User: A phenylalanine sits on one helix of this site, flanked by arginines. What protein is it part of?

Reply: A MarR family DNA-binding transcriptional regulator from Planifilum, here the target of a 90-residue minibinder. Every structure and effect on binding comes from a prediction model, so these are presumably sensible guesses, with nothing measured.

User: The target sequence is: MNSRLAAIQEFESTLRVVFRSIHKDLSDLLGDQMTMAEYHVLKILHRDGSLRITDLAHDLGVSLSHVTNVTDRLEDKGWVVRRRSERDRRSVELHITEAGRKRMDQLLREKEKYFQEKLSSLPTETIHTLNDLLKRLI

The starting binder, our first parent, is: SRRELRRAVVRFRQRYRRILRERGEEPSPETEEGFDFVLFLIDMLIDDGDRNVRALVLFVRIAFLAFFDPRDPLLRREFERMVREFERAN

Co-folded model of the target and the binder:
């Protein structure tokens, strides 16, 4: 009983350490040139190309003023531009630029490399076993 | 999908904030940071097209253990509500 409780407590601690380590490493991939808020906006625009500012605020679950501040910084970096919609001039759209798309493509490649490297000491069979064990927690 | 999971977490955060504010309280800085971490990891790690509900729920349960205080009963209750709502909708 105490041995099982200790193992469960160790598992919870291990999860905390691993997830916080991954968070730190992925934050480091962003470096000092992009904040988490900027990444969130750029990722959605990378997927969609453009989006109305109000829809973006809704998707991120943040205030319109927050998105506007983030957008200002992204525009200053040349990664997005603001445009009025030709269809509805009352609507302001954000558009990802070529520079923004290139930056995001680079980040996606770095993320792929990160996981390849992080798991590089594990044989493929061990990775499969880990996946199977984690799935039992569903 | 990632978008639906992200929205579920955002609604959970907003509901938790509302309940605390009705009591004259605010979420701790640590709890707010936990939400930021979870949303960041959803955006970085989960593909837009992932529709495996069980895997998405596993992810958010592990993230909850990693970033939130398990001794906060309101937080745990509202988390479980979010999971049930997400499973029902997907």
């Amino acid at each position: 009983m105490n041995s099982r409780l200790a193992a469960i407590q160790e598992f919870e601690s291990t999860l905390r350490v691993v997830f916080r380590s991954i968070h730190k490493d992925l934050s480091d991939l962003l470096g000092d040139q992009m904040t988490m808020a900027e990444y969130h906006v750029l990722k959605i625009l990378h997927r969609d190309g453009s989006l109305r500012i109000t829809d973006l605020a809704h998707d991120l679950g943040v205030s319109l003023s927050h998105v506007t501040n983030v957008t200002d910084r992204l525009e200053d970096k040349g990664w997005v531009v603001r445009r009025r919609s030709e269809r509805d001039r009352r609507s302001v759209e954000l558009h990802i630029t070529e520079a923004g798309r290139k930056r995001m493509d680079q980040l996606l490649r770095e993320k792929e490399k990160y996981f390849q490297e992080k798991l590089s000491s594990l044989p493929t069979e061990t990775i499969h076993t880990l996946n199977d064990l984690l799935k039992r927690l569903i | 999908s990632r978008r639906e999971l992200r929205r579920a977490v955002v609604r959970f955060r907003q509901r938790y904030r509302r309940i605390l504010r009705e009591r004259g309280e605010e979420p701790s800085p640590e709890t707010e940071e936990g939400f930021d971490f979870v949303l960041f990891l959803i955006d970085m790690l989960i593909d837009d097209g992932d529709r495996n509900v069980r895997a998405l729920v596993l992810f958010v349960r592990i993230a909850f253990l990693a970033f939130f205080d398990p001794r906060d009963p309101l937080l745990r209750r509202e988390f479980e509500r979010m999971v049930r709502e997400f499973e029902r909708a997907n």

Each step edits the parent, the best binder so far. Is p.Leu58Phe tolerated without loss of affinity?

Reply: No, predicted affinity falls. Leu58, on the binder's third helix, rests against the target's Leu134, Leu137 and Ile138. Phenylalanine keeps the greasy character, but the model cannot place this variant reliably, so the cause is unclear.

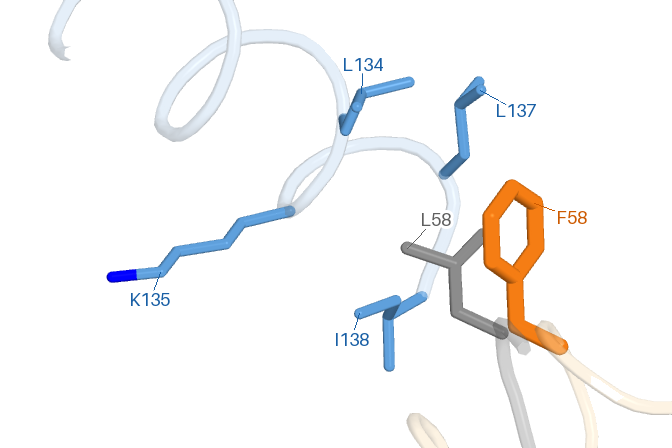
The p.Leu58Phe edit by target Leu134, Leu137 and Ile138, with the old side chain gray, the new one orange and target residues blue. In every panel, a dashed line is a polar contact in that particular model; the text goes by what most predictions agree on, which may be fewer bonds.

User: Does p.Arg7Asn with p.Phe67Leu make the binder stickier?

Reply: No, less sticky in the prediction. Arg7, on the first helix, only grazes target His58, while Phe67, on the third, lies against target Phe19 and Arg20. No dependable complex emerges, and neither edit can be blamed alone.

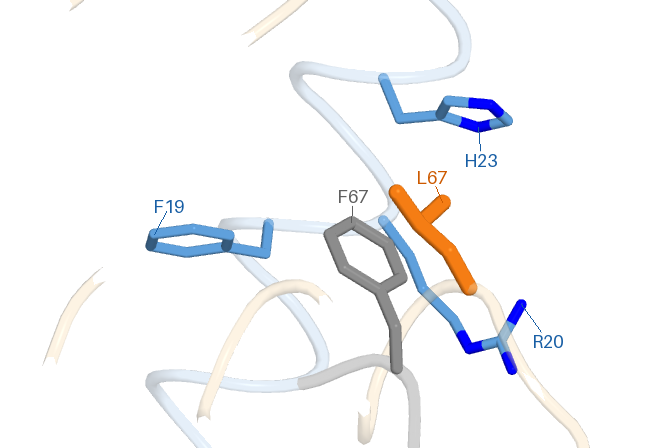
The p.Phe67Leu edit near target Phe19, Arg20 and His23.

User: Judge p.Phe67Trp: does binding drop?

Reply: Yes, predicted binding drops. The larger ring may fit poorly against target Phe19 and Arg20, though the variant's placement is too uncertain to tell.

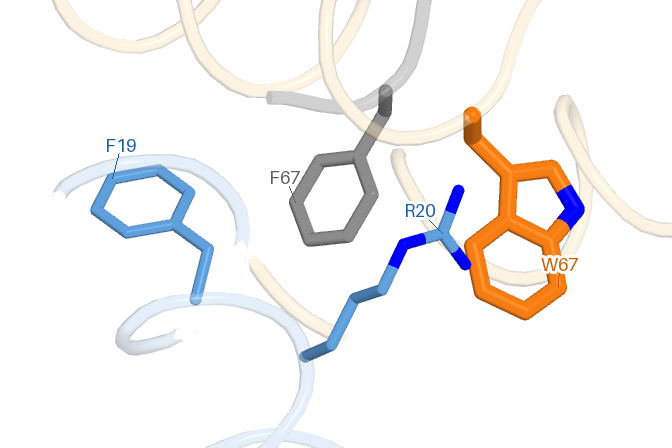
The p.Phe67Trp edit beside target Phe19 and Arg20.

User: Is affinity preserved with p.Asp43Glu and p.Ala66Val?

Reply: No, computed affinity declines. On the second helix, Glu43 repeats the aspartate's contacts with target Tyr39, His40 and Lys43. On the third, Val66 keeps alanine's contacts with target Arg16 and Phe19 and also reaches Leu15. These contacts don't explain the loss.

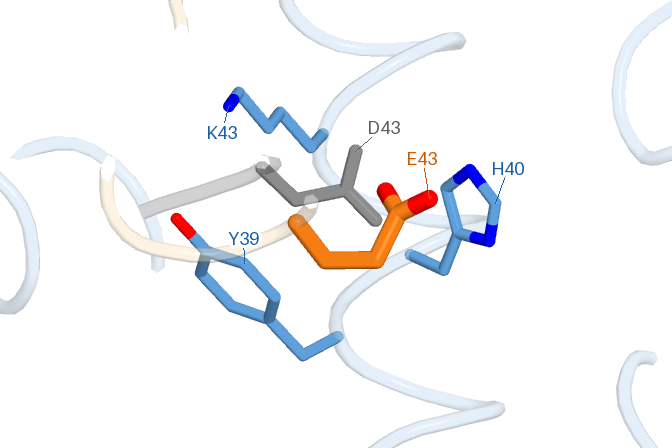
The p.Asp43Glu edit with target Tyr39, His40 and Lys43.

User: Is the binder stickier with p.Phe37Arg?

Reply: Yes, it is predicted to be far stickier, and this becomes the parent. Both side chains lean on target His23 from the second helix. Elsewhere, binder Leu41 and Phe59 gain contact with target Phe19, and Leu65 with target Glu12, while Leu58 leaves target Ile138 and Ala66 leaves Phe19. The benefit may come from this reseating, since position 37 gains no new partner.

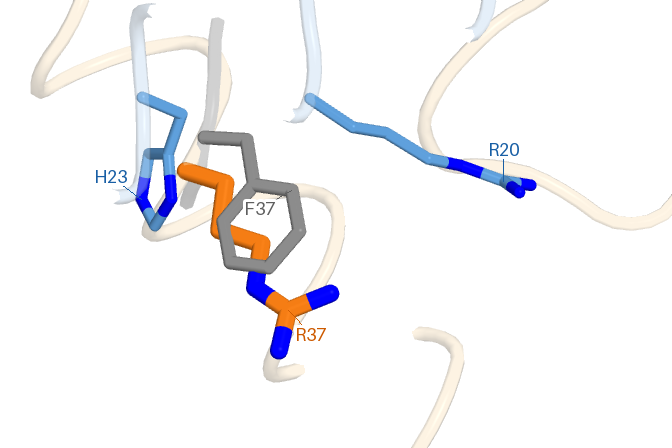
The p.Phe37Arg edit near target Arg20 and His23.

User: Judge p.Leu41Tyr with p.Leu45Lys: does binding drop?

Reply: Yes, modelled binding drops sharply, and no trustworthy arrangement is found. From the second helix, Leu41 touches target Phe19 and His23, and Leu45 touches target Leu26 and Phe115. A bulkier ring and a charge probably suit this oily surface poorly, though their effects can't be separated.

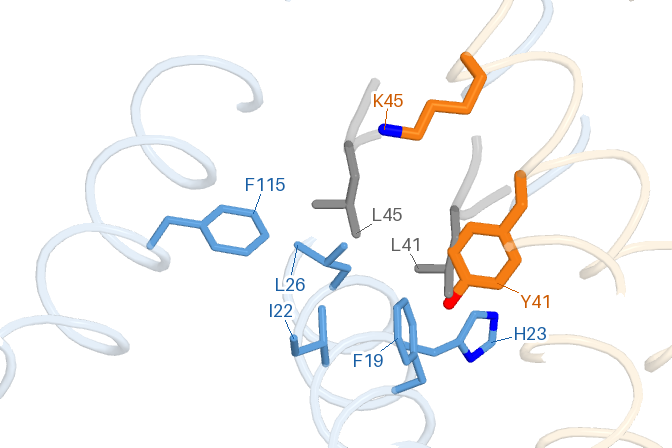
The p.Leu41Tyr and p.Leu45Lys edits among target Phe19, His23, Leu26 and Phe115.

User: Is p.Leu65Gln tolerated?

Reply: Yes, with predicted affinity about unchanged, so the parent stays. Leu65, on the third helix, touches target Glu12 and Arg16, and glutamine retains only Arg16. Those charged neighbors presumably have little need for a greasy partner.

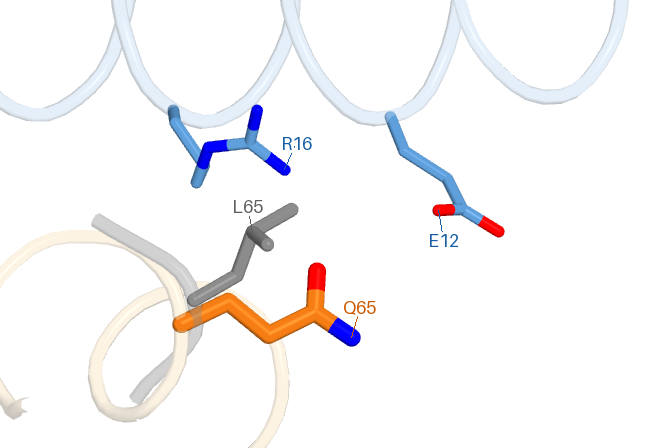
The p.Leu65Gln edit by target Glu12 and Arg16.

User: Do p.Arg2Tyr and p.Leu58Phe together make it stickier?

Reply: Yes, stickier by prediction, and both edits enter the parent. Arg2, on the first helix, sits near the target's similarly positive Lys43 and Arg47. Tyrosine removes that likely repulsion, hydrogen-bonds to target His40 and lies against His40, Lys43 and Ile44, while binder Asp43 loses His40. Phe58 adds target Ile138 to leucine's contact with Leu137. The same p.Leu58Phe edit fares worse alone in the starting binder, so context may matter, and the credit stays with the pair.

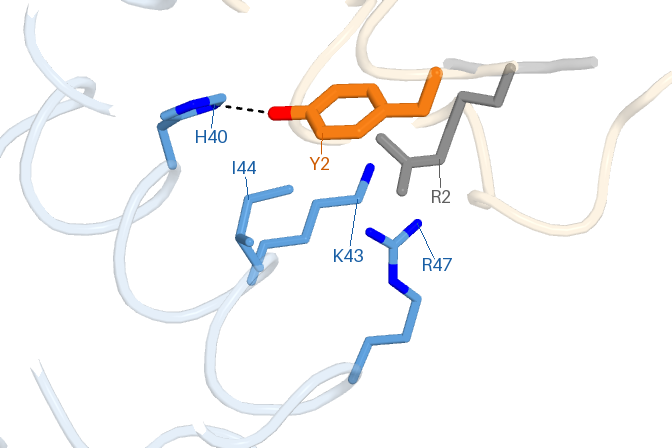
The p.Arg2Tyr edit with target His40, Lys43, Ile44 and Arg47.

User: Judge p.Asp47Glu with p.Phe58Arg: does binding drop?

Reply: Yes, expected binding drops steeply. Asp47, in a loop, has no lasting partner, and glutamate merely brushes target Lys43 and Lys111. Arg58 keeps target Ile138 but loses Leu137, and binder Phe59 and Ala63 come off target Phe19. A charge beside the target's hydrophobic tail is a plausible cause, though it isn't tested alone.

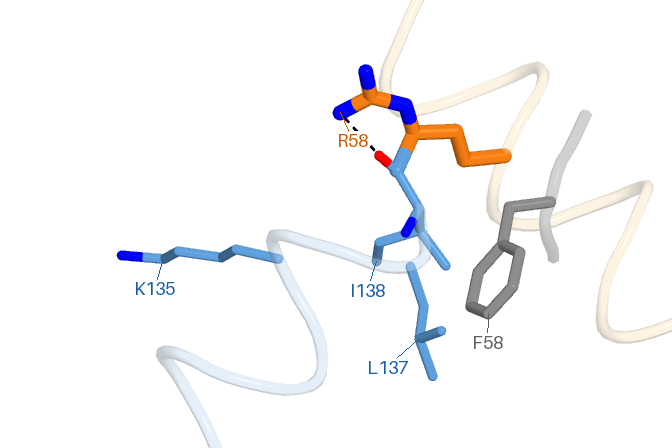
The p.Phe58Arg edit near target Lys135, Leu137 and Ile138.

User: Does affinity survive p.Phe40Ile with p.Phe58Asn?

Reply: No, much of the predicted affinity is lost. Phe40, on the second helix, spans target His23, Leu26, Ser27, Leu30 and Met36, whereas isoleucine reaches only His23 and Met36. Asn58 trades nonpolar contact with target Leu137 and Ile138 for a hydrogen bond to the Leu137 backbone. Either loss of packing could be responsible.

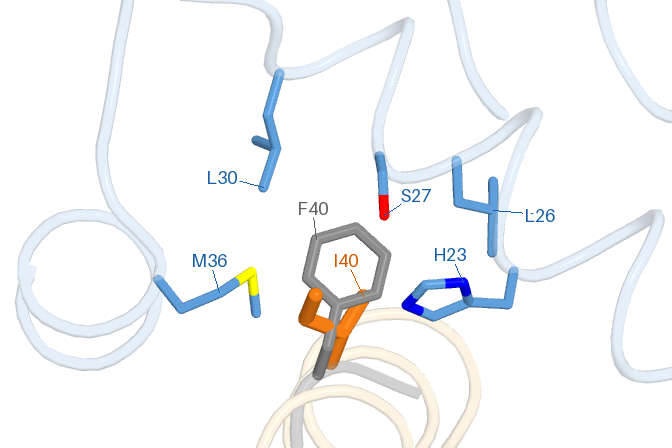
The p.Phe40Ile edit among target His23, Leu26, Ser27, Leu30 and Met36.

User: Does p.Phe58Tyr make the binder stickier?

Reply: No, it is modelled as far less sticky. Tyrosine still touches target Leu137 and Ile138, and binder Asp43 even regains target His40, so the contacts don't account for it. Perhaps the added hydroxyl is costly to bury in a nonpolar spot.

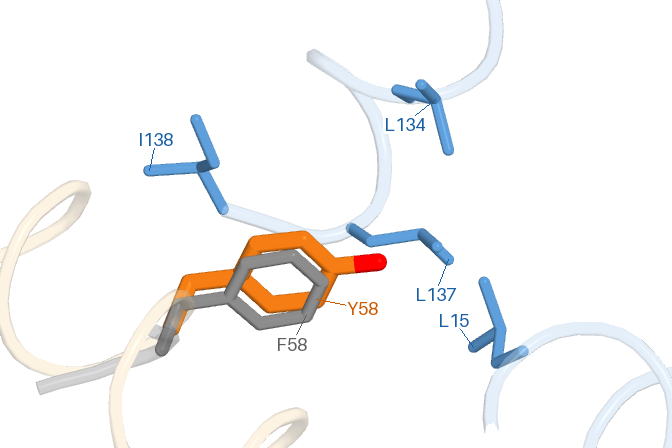
The p.Phe58Tyr edit by target Leu15, Leu134, Leu137 and Ile138.

User: Judge p.Phe59Gln: does binding drop?

Reply: Yes, computed binding drops. Phe59, on the third helix, meets target Phe19, while glutamine finds no stable partner. Binder Leu41 and Ala63 also lose Phe19, suggesting that the ring helps hold a hydrophobic cluster together.

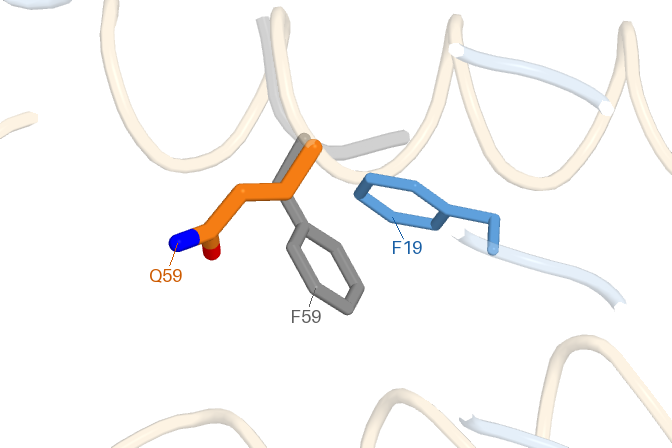
The p.Phe59Gln edit beside target Phe19.

User: Are p.Ile42Phe and p.Asp43Phe tolerated together?

Reply: No, predicted affinity falls a long way. On the second helix, Ile42 skims target Lys43, and Phe42 makes no persistent contact. Phe43 extends the aspartate's packing on target Tyr39 to His40, Lys43, Ile44 and Leu60, but binder Tyr2 loses His40 and Lys43. The rings may compete for one surface, although p.Ile42Phe could also contribute.

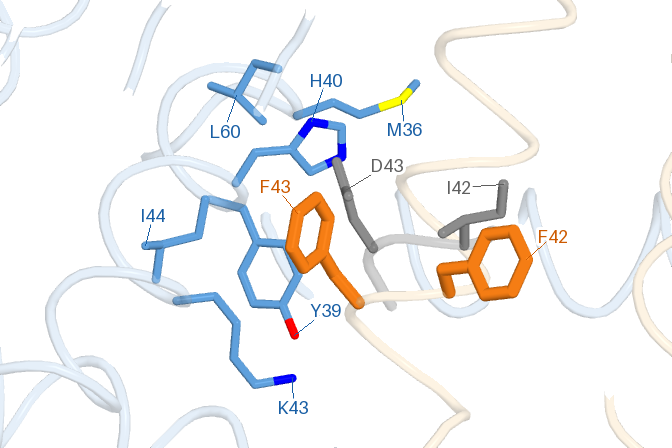
The p.Asp43Phe and p.Ile42Phe edits near target Tyr39, His40, Lys43, Ile44 and Leu60.

User: Is it stickier with p.Arg6His and p.Phe58Tyr?

Reply: No, it is expected to be less sticky. On the first helix, His6 preserves arginine's hydrogen bonds to target His40 and the Asp59 backbone. Tyr58 touches target Leu137 but loses Ile138. The decline is milder than with p.Phe58Tyr alone, so histidine may offset some of the cost.

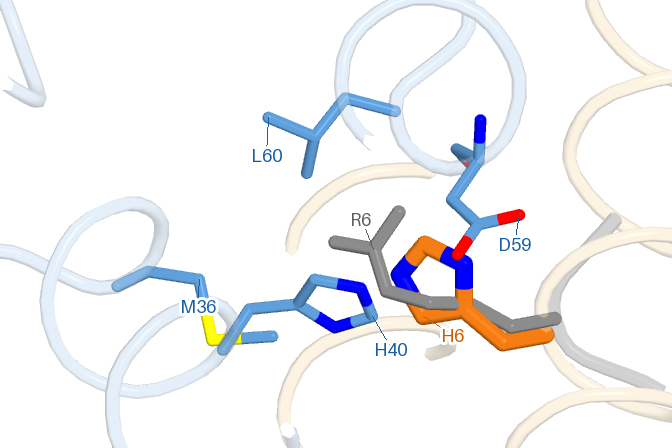
The p.Arg6His edit with target His40, Asp59 and Leu60.

User: Judge p.Leu39His with p.Ala63Pro: does binding drop?

Reply: Yes, predicted binding drops heavily. Leu39, on the second helix, touches target Met36, and histidine lets go of it. Pro63 hardly reaches target Phe19, which alanine sits against. Proline lacks the backbone hydrogen a helix needs and may distort the third helix, but either edit could matter.

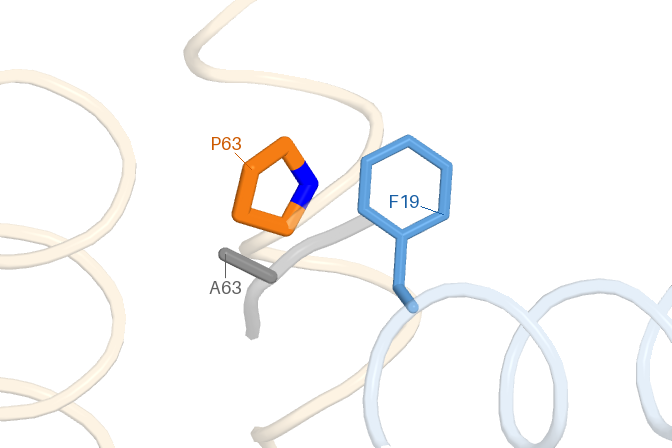
The p.Ala63Pro edit beside target Phe19.

User: Is p.Phe59Leu tolerated without loss of affinity?

Reply: No, modelled affinity is lower. Leucine still touches target Phe19, yet binder Leu41 and Ala63 lose it, as they do with glutamine. Being hydrophobic seems insufficient here, and the ring's size or shape probably matters.

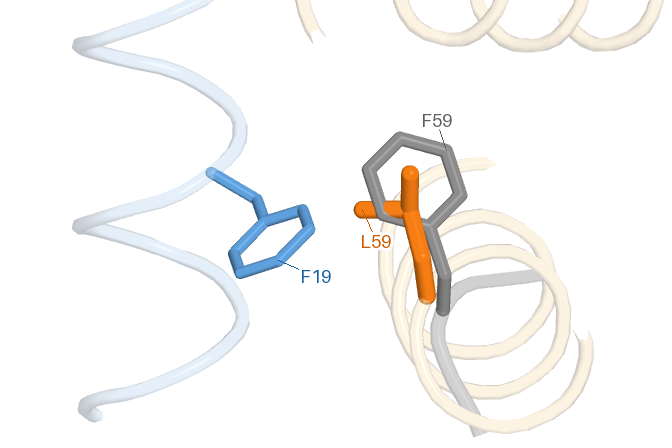
The p.Phe59Leu edit next to target Phe19.

User: Do p.Arg37Ser and p.Ala66Gln make it stickier?

Reply: No, far less sticky in the prediction. Ser37 keeps arginine's contact with target His23 and adds a hydrogen bond to it. Gln66 retains alanine's contacts with target Arg16 and Arg20, bonds to the Arg16 backbone and reaches Phe19. However, binder Leu41, Phe59 and Ala63 all lose Phe19, which may outweigh the new bonds. Neither edit is isolated.

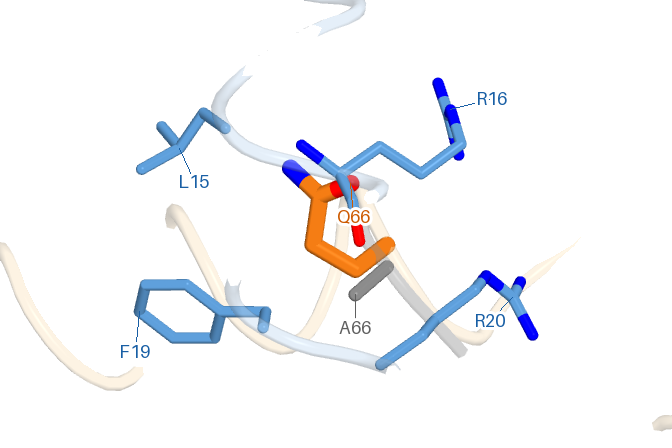
The p.Ala66Gln edit among target Leu15, Arg16, Phe19 and Arg20.

User: Which design is best overall?

Reply: The parent carrying p.Arg2Tyr, p.Phe37Arg and p.Leu58Phe. It is predicted to bind far better than the start, with a confidently modelled interface.

Its sequence is: SYRELRRAVVRFRQRYRRILRERGEEPSPETEEGFDRVLFLIDMLIDDGDRNVRALVFFVRIAFLAFFDPRDPLLRREFERMVREFERAN

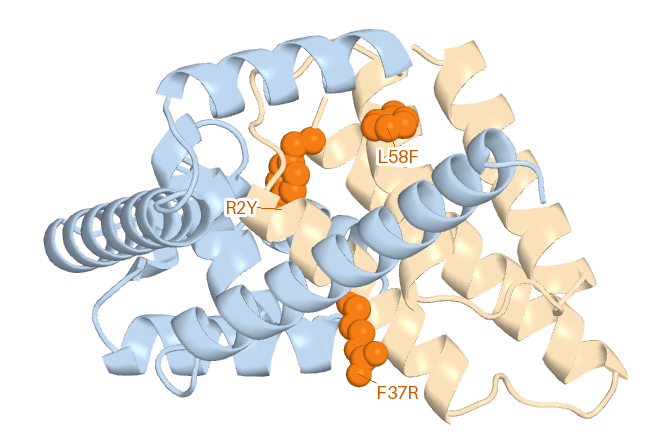
The whole final complex, with the target pale blue, the binder pale orange and side chains that differ from the start as orange spheres.

User: What does this target want from a binder?

Reply: The predictions favor a nonpolar cluster around target Phe19, formed by binder Leu41, Phe59, Ile62 and a small Ala63. Next to it, binder Phe40, Met44 and Leu45 cover the surface around target Leu26, and Leu39 meets target Met36, though these are tested only in pairs or not at all.

At the edges, they favor binder Arg37 over phenylalanine against target His23, and Phe67 by target Arg20. They also favor the pairing of binder Tyr2, near target His40 and Lys43, with Phe58 on target Leu137 and Ile138. Binder position 65 accepts leucine or glutamine.

They argue against polar or charged groups at binder position 58, replacing the ring at 59 with leucine or glutamine, and enlarging the ring at 67. Paired edits also suggest avoiding a charge at 45, a bulky ring at 43 and proline at 63. Extra contacts are no guarantee of better predicted binding, especially when the cluster on target Phe19 comes apart.